# Mutating a nanobody against a fungal xylanase

A tyrosine on a loop of the endo-1,4-beta-xylanase from *Panaeolus cyanescens* touched all three complementarity-determining regions (CDRs) of the starting nanobody. This enzyme, which cleaves the plant polysaccharide xylan, was the target. All structures and binding outcomes described here were computed, and none was measured.

Target sequence: MQLVSLLITTLLSASASLASPAGSKLVSRASTPNSYGVSNGFYYRWWTDGQGHSNATYTNGPGGSYTVDWTNSQGDLYGGKGWATSSPTRVAHYEGTFQPNGNAYLSLYGLNKSPYGDYRVLESYGTYNPTDYYPILGQVTCDGATYDVIDIIRYPEGLEPIIHQFYSVRNPKLPNGYVEGSIDLACHLAGWASLGLNVEVDTAYWQVVITEGYSSSGYSNITIS

Starting binder sequence: EVQLVESGGGLVQAGGSLRLSCAASGRTFDIDIIGWFRQAPGKERTFVARITWIGGDTYYADSVKGRFTISRDNAKNTVYLQMNSLKPEDTAIYYCAALELGGFKPEYNYWGQGTQVTVSS

The predicted pose of the binder on its target:
Amino acid sequence: MQLVSLLITTLLSASASLASPAGSKLVSRASTPNSYGVSNGFYYRWWTDGQGHSNATYTNGPGGSYTVDWTNSQGDLYGGKGWATSSPTRVAHYEGTFQPNGNAYLSLYGLNKSPYGDYRVLESYGTYNPTDYYPILGQVTCDGATYDVIDIIRYPEGLEPIIHQFYSVRNPKLPNGYVEGSIDLACHLAGWASLGLNVEVDTAYWQVVITEGYSSSGYSNITIS
Amino acid sequence: EVQLVESGGGLVQAGGSLRLSCAASGRTFDIDIIGWFRQAPGKERTFVARITWIGGDTYYADSVKGRFTISRDNAKNTVYLQMNSLKPEDTAIYYCAALELGGFKPEYNYWGQGTQVTVSS
């Protein structure tokens, strides 16, 4: 199981950092190794794309809590807690701290079975707002907030098959720092359907309240329920 | 890292069959899609088929639909491409590739070295 690796990696990272000579740039620490599993009754995932010398630490906390702390990461990373199988009627509650420095997301994440791809209910973000770059198809109102809806269509290798990435992007986003909210996924699914986007959640796939980063720094400490 | 190794290529007469294998190793729990691609001499690489790792859902290029079948054996971390009713235009190097969806931009980041399929008339 990956739990022993996470502990060992955390200790090695701290030790390596403390050994750096005075007057030199700090050497990048190794990131927490990719892993998944169950922590205190919640499914979790931690992943980096393996690019460059990322300095990213993922830590499972008590109950539904987790932290991600990353500095000058290169490439993609994500970490979060939730459920090993998705529910289209999920109501995810979260509370904590989200402090991005650069490109980062805080969202409810899962996969679409049809059309194939993934979705995000994006509660907050750092410097990159995807609605600045893709046509807004309409809005939905869920959990007392308004969300801009986009469908990002990807062509991996410039070829078929296509992948749909659906977003509900909170407008306004939750501010940096303290965050809390509820995400009623059924509300978003109904709202997307009213816009002509008939999305079937992949219920065999995991579903998490996730912190993501791309070539950035940041900190999150999120508890889900 | 994910490593992918193709096997099963060879020479076959038109109308014949071959089964290609793509064995995955390393961090295979991060794979969301395995796809097959092919590259004929002097041509660009083109999509053939893909299968989702967890759900087993398949998708095929029009040129192979009905003739090729993609499948998986999760216990062996292996994806197969059964190629039936082969035609000379199916001659190519066949590559498998793996895609992880969890990042900001999904791409096929891991590729095998390829296996040659030659279909004689």

Residues are numbered sequentially along each chain, without an antibody numbering scheme. The tyrosine was target Y116, met by binder I33, T52 and L101. Binder CDR1 also lay against target N34 to Y36, while CDR3 reached the strands bearing target D76, R120 and E212. Each round made one mutation in the parent, the best design up to that point.

## Round 1: L101→F

L101→F in CDR3 was predicted to be harmless but no improvement, so the parent stayed. Leucine had rested against target L111, Y116 and I163. Phenylalanine kept these neighbours and reached target G117 and D118, while binder L99 lost target I163 and binder P106 lost target R154. Extra nonpolar surface apparently brought no net benefit.

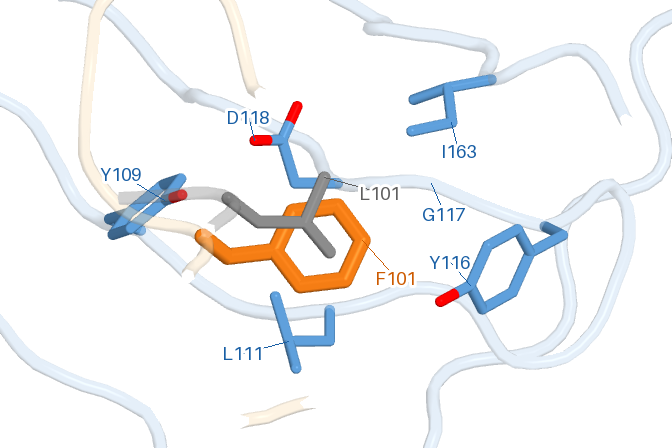
Binder L101→F, with the old side chain in gray, the new one in orange and target residues, including L111, Y116 and I163, in blue. Only one of the repeated predictions is pictured each time, with dashes for its possible hydrogen bonds; the discussion ignores those that don't recur across predictions.

## Round 2: L101→H

L101→H was predicted to be helpful and was carried forward. Histidine stayed against target L111 and Y116, exchanged I163 for G117, and formed a hydrogen bond to Y116. Binder D32 also gained a hydrogen bond to that tyrosine. Since phenylalanine had brought no gain, the polar nitrogens of the histidine ring probably mattered more than aromatic bulk.

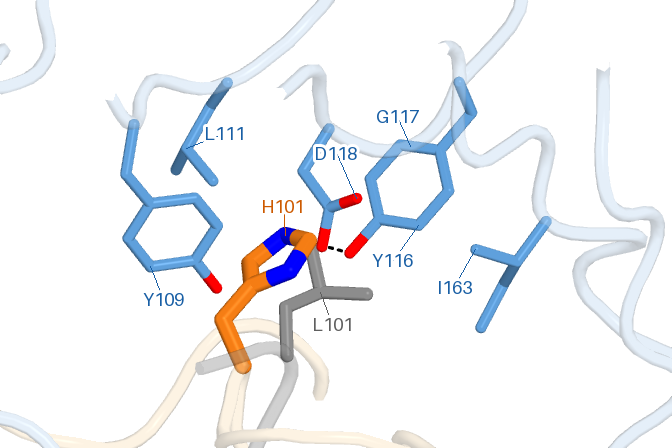
Binder L101→H beside target L111, Y116, G117 and D118.

## Round 3: N109→R

The CDR3 mutation N109→R was predicted to be helpful, and it joined H101 in the parent. Asparagine had made no lasting contact, whereas arginine lay against target W47. Its long side chain and flat, charged tip suit a tryptophan ring, which may explain the gain. Binder H101 also acquired a hydrogen bond to target D118, so the benefit may have been partly indirect.

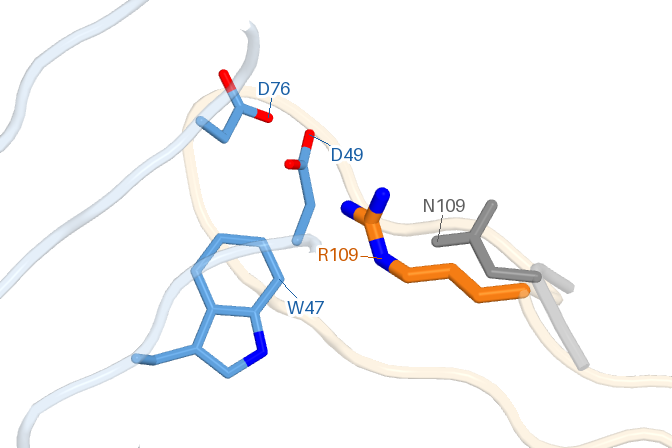
Binder N109→R with target W47, D49 and D76.

## Round 4: F29→M

In CDR1, F29→M was predicted to be very harmful and was discarded. Phenylalanine had spanned target N34, S35 and Y36, but methionine held only Y36. A flexible chain seemed a poor substitute for a broad ring. Farther away, binder H101 lost its contact and hydrogen bond with target Y116.

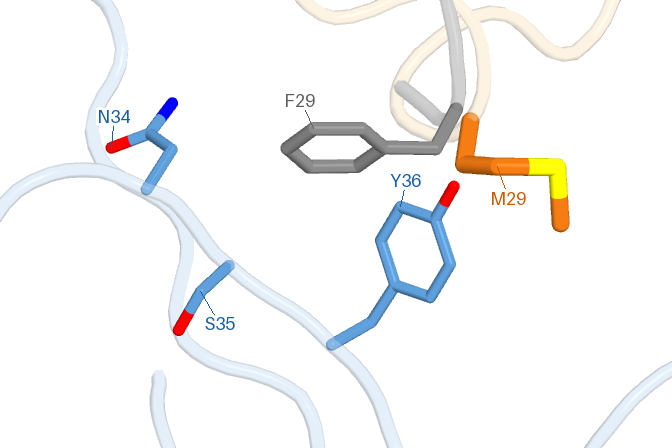
Binder F29→M beside target N34, S35 and Y36.

## Round 5: F29→T

F29→T was predicted to be harmful, and the parent kept phenylalanine. Threonine retained target Y36 but let go of N34 and S35. Its short, branched side chain probably could not cover this stretch of the enzyme.

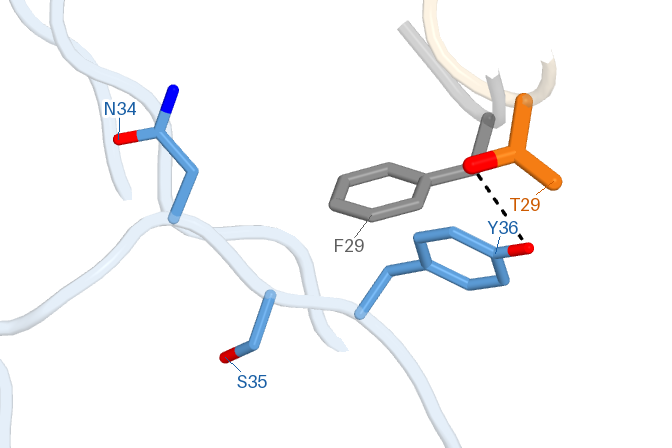
Binder F29→T with target N34, S35 and Y36.

## Round 6: G102→E

Predicted to be very harmful, G102→E in CDR3 was dropped. Glycine had only grazed target W47, D76, Y78 and Y109. Glutamate formed a salt bridge with target R45, pressed against W47 and Y78, and hydrogen-bonded to Y78. These gains did not explain the outcome. Burying a charge near target D76 may have been costly, or the added bulk may have shifted the loop, since binder L99 and P106 lost target I163 and R154, respectively.

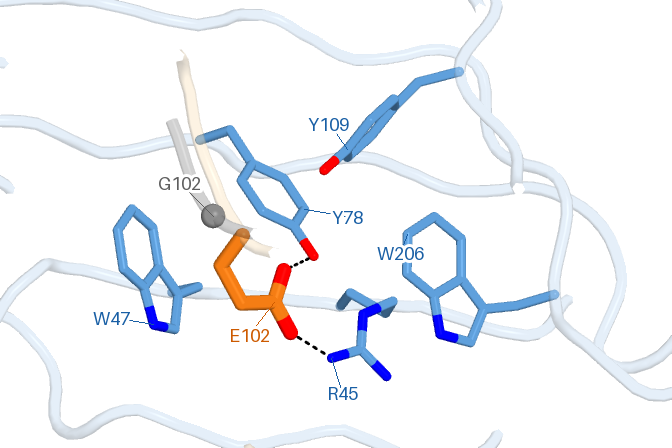
Binder G102→E among target R45, W47, Y78 and Y109.

## Round 7: P106→S

P106→S in CDR3 was predicted to be very harmful and was not kept. Proline had sat against target R154 and I163, while serine merely brushed D118 and I163. The backbone of binder F104 also lost its hydrogen bond to target Q165. Proline likely supplied both a nonpolar surface and a restraint on loop shape, neither of which serine could offer.

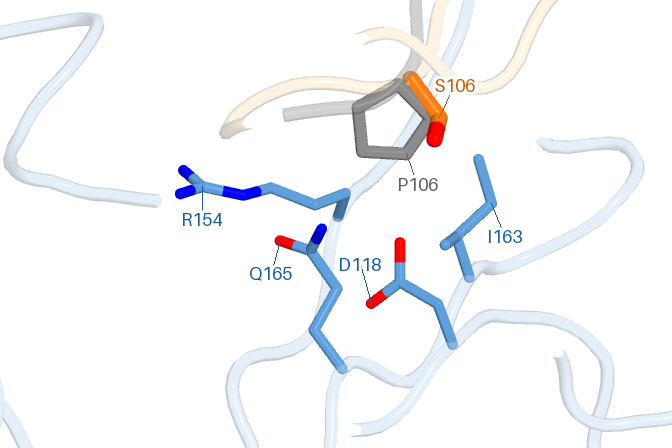
Binder P106→S with target D118, R154, I163 and Q165.

## Round 8: R50→H

In CDR2, R50→H was predicted to be harmful, so arginine remained. It had made only glancing contact with target Y116 and P161. Histidine settled more closely against P161, while binder L99 lost target I163. These small changes gave no clear reason for the result.

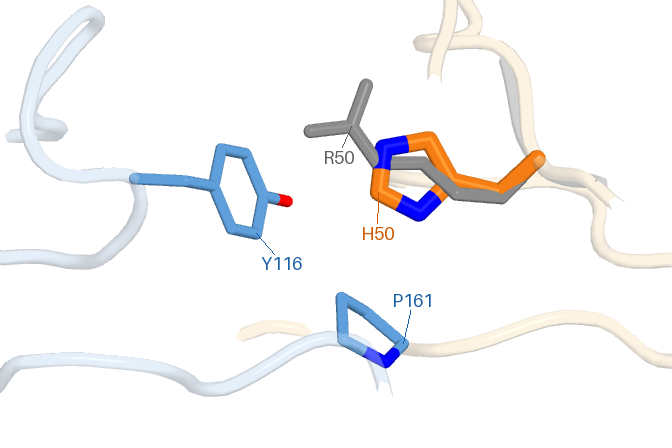
Binder R50→H near target Y116 and P161.

## Round 9: G103→L

The CDR3 mutation G103→L was predicted to be very harmful and was set aside. The glycine backbone had hydrogen-bonded to target R120. With leucine, the backbone bonded to target D76 instead, and the side chain met E212. Binder H101, F104 and R109 lost their respective contacts with target G117, Q165 and W47, suggesting that making room for leucine disturbed much of the loop.

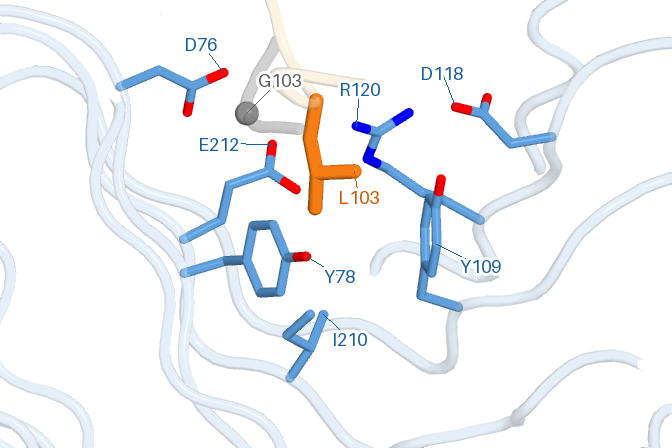
Binder G103→L among target D76, R120 and E212.

## Round 10: D32→N

D32→N in CDR1 was predicted to be harmless, with no advantage over the parent, which was retained. Both residues hydrogen-bonded to target Y205 through the backbone, and nothing changed elsewhere. The negative charge therefore seemed dispensable.

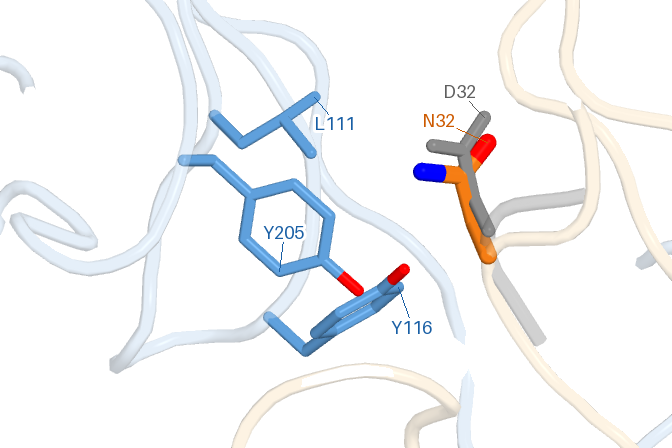
Binder D32→N with target L111, Y116 and Y205.

## Round 11: F29→S

F29→S was predicted to be harmful and went no further. Serine kept target Y36 and gained a backbone hydrogen bond to target R45, but lost N34 and S35. Methionine and threonine had shared that loss, which pointed to coverage by the ring as the useful feature. The larger penalty for methionine may have reflected its additional disturbance of binder H101.

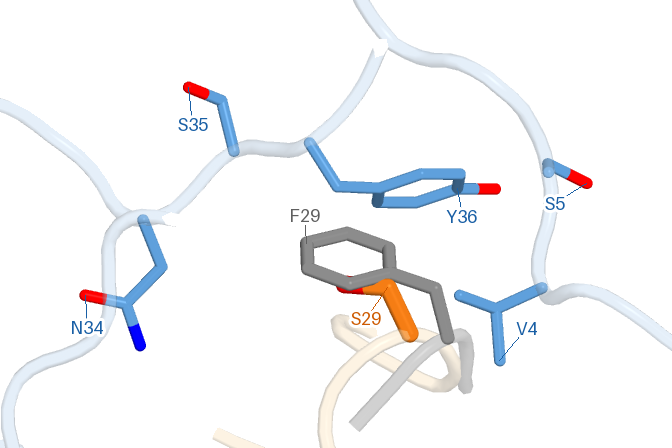
Binder F29→S near target N34, S35 and Y36.

## Round 12: D57→S

Predicted to be harmful, D57→S in CDR2 was left out. Aspartate had formed a salt bridge with target K113 while lying near the negatively charged target D202. Serine removed that repulsion but scarcely reached K113. The salt bridge appeared to be worth more than the repulsion cost.

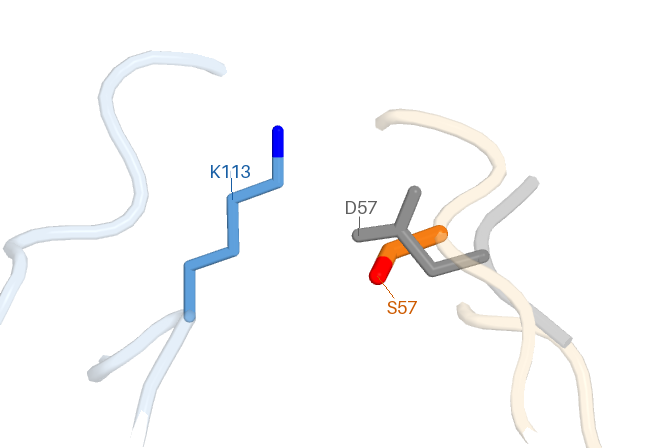
Binder D57→S beside target K113.

## Round 13: F104→W

In CDR3, F104→W was predicted to be harmful, and phenylalanine stayed. Both rings lay among target N103, Y105, Y128 and Y214, with backbone hydrogen bonds to D76 and E212. Tryptophan, however, lost the backbone bond to target Q165 and the close packing with E212, and binder L99, P106 and Y108 also shed contacts. The larger ring probably fitted only at the expense of the surrounding loop.

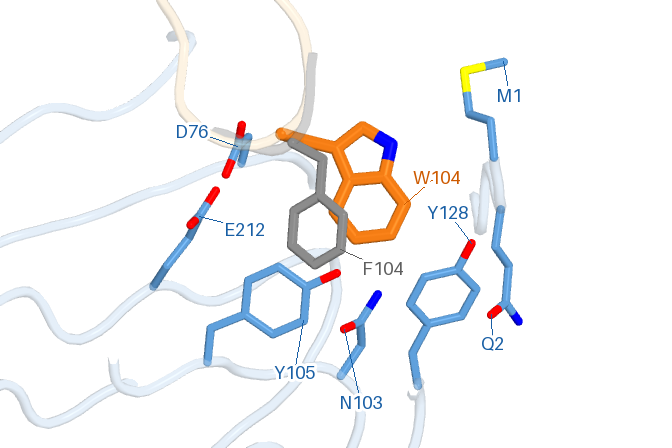
Binder F104→W among target D76, N103, Y105, Y128 and E212.

## Round 14: I33→A

I33→A in CDR1 was predicted to be helpful and entered the parent alongside H101 and R109. Isoleucine had leaned on target Y116, which alanine hardly reached. In exchange, binder R50 and L99 closed in on that tyrosine and binder P106 gained target Q165, although L99 lost target P156. Trimming one side chain seemed to let its neighbours sit better around Y116.

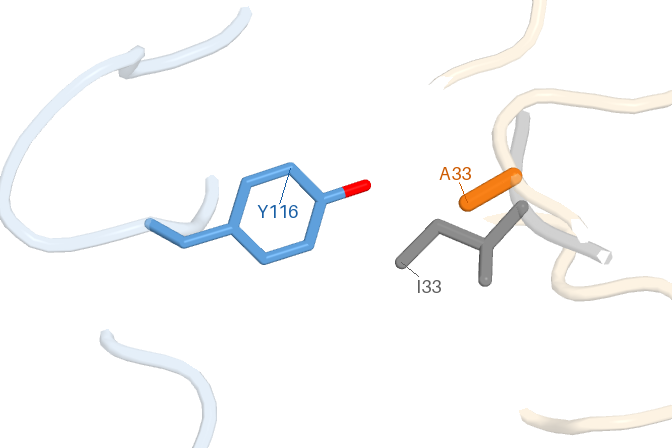
Binder I33→A beside target Y116.

## Round 15: P106→I

P106→I was predicted to be harmful and was not adopted. Isoleucine preserved proline's contacts with target I163 and Q165 but lost R154. Binder K105 also left R154, and binder F104 lost its backbone hydrogen bond to target E212. The penalty was milder than for serine, though against a different parent, suggesting that nonpolar bulk replaced only part of what proline provided.

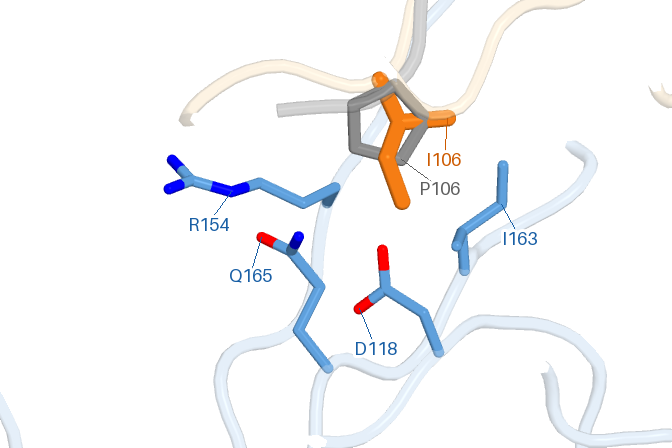
Binder P106→I near target R154, I163 and Q165.

## Round 16: R109→V

R109→V was predicted to be harmful, so the parent kept arginine. Valine lost target W47 and found no steady partner, and binder D30 lost its hydrogen bond to target N34. Neither valine nor the original asparagine engaged the tryptophan, supporting the inference that arginine's reach mattered.

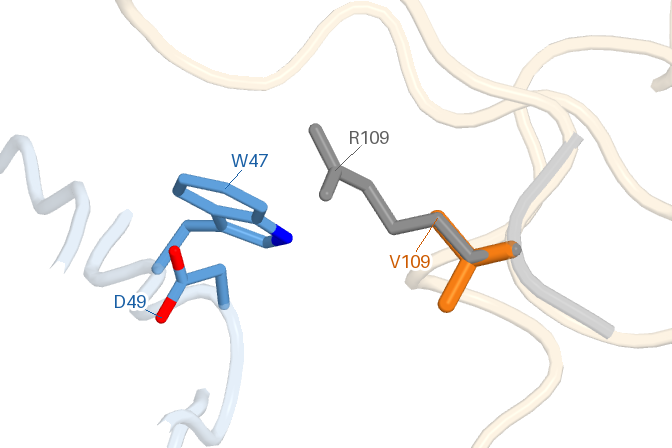
Binder R109→V with target W47 and D49.

## I33→A, L101→H and N109→R together

The best design overall carried I33→A, L101→H and N109→R. It was predicted to be a far better binder than the starting nanobody, and its interface was modelled with confidence.

Final binder sequence: EVQLVESGGGLVQAGGSLRLSCAASGRTFDIDAIGWFRQAPGKERTFVARITWIGGDTYYADSVKGRFTISRDNAKNTVYLQMNSLKPEDTAIYYCAALEHGGFKPEYRYWGQGTQVTVSS

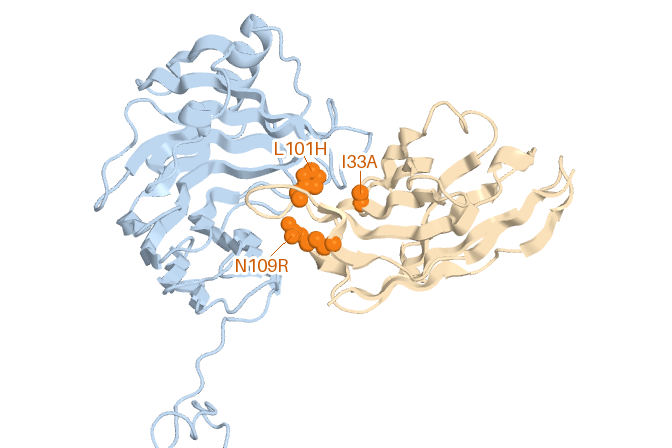
The whole final complex, with the target in pale blue, the binder in pale orange and the side chains that differ from the start as orange spheres.

## What this target wants from a binder

The predictions favored a closely fitted CDR3 as the core of the interface. On the binder, this meant a hydrogen-bonding ring at 101 for target Y116 and D118, glycines at 102 and 103, and phenylalanine at 104 among target N103, Y105 and Y214. Proline suited 106, against target R154 and I163, and a long arginine suited 109, against target W47.

Outside CDR3, the predictions favored a broad aromatic ring at binder 29 across target N34 to Y36, and an acidic side chain at 57 for target K113. They also preferred a small residue at 33, with arginine retained at 50, around target Y116.

They disfavored bulky replacements for the two glycines, a larger ring at 104, and removal of the ring at 29, the charge at 57, the proline at 106 or the arginine at 109. New contacts at the mutated position were an unreliable guide to predicted binding, so each mutation was best judged together with its effects on the rest of the interface.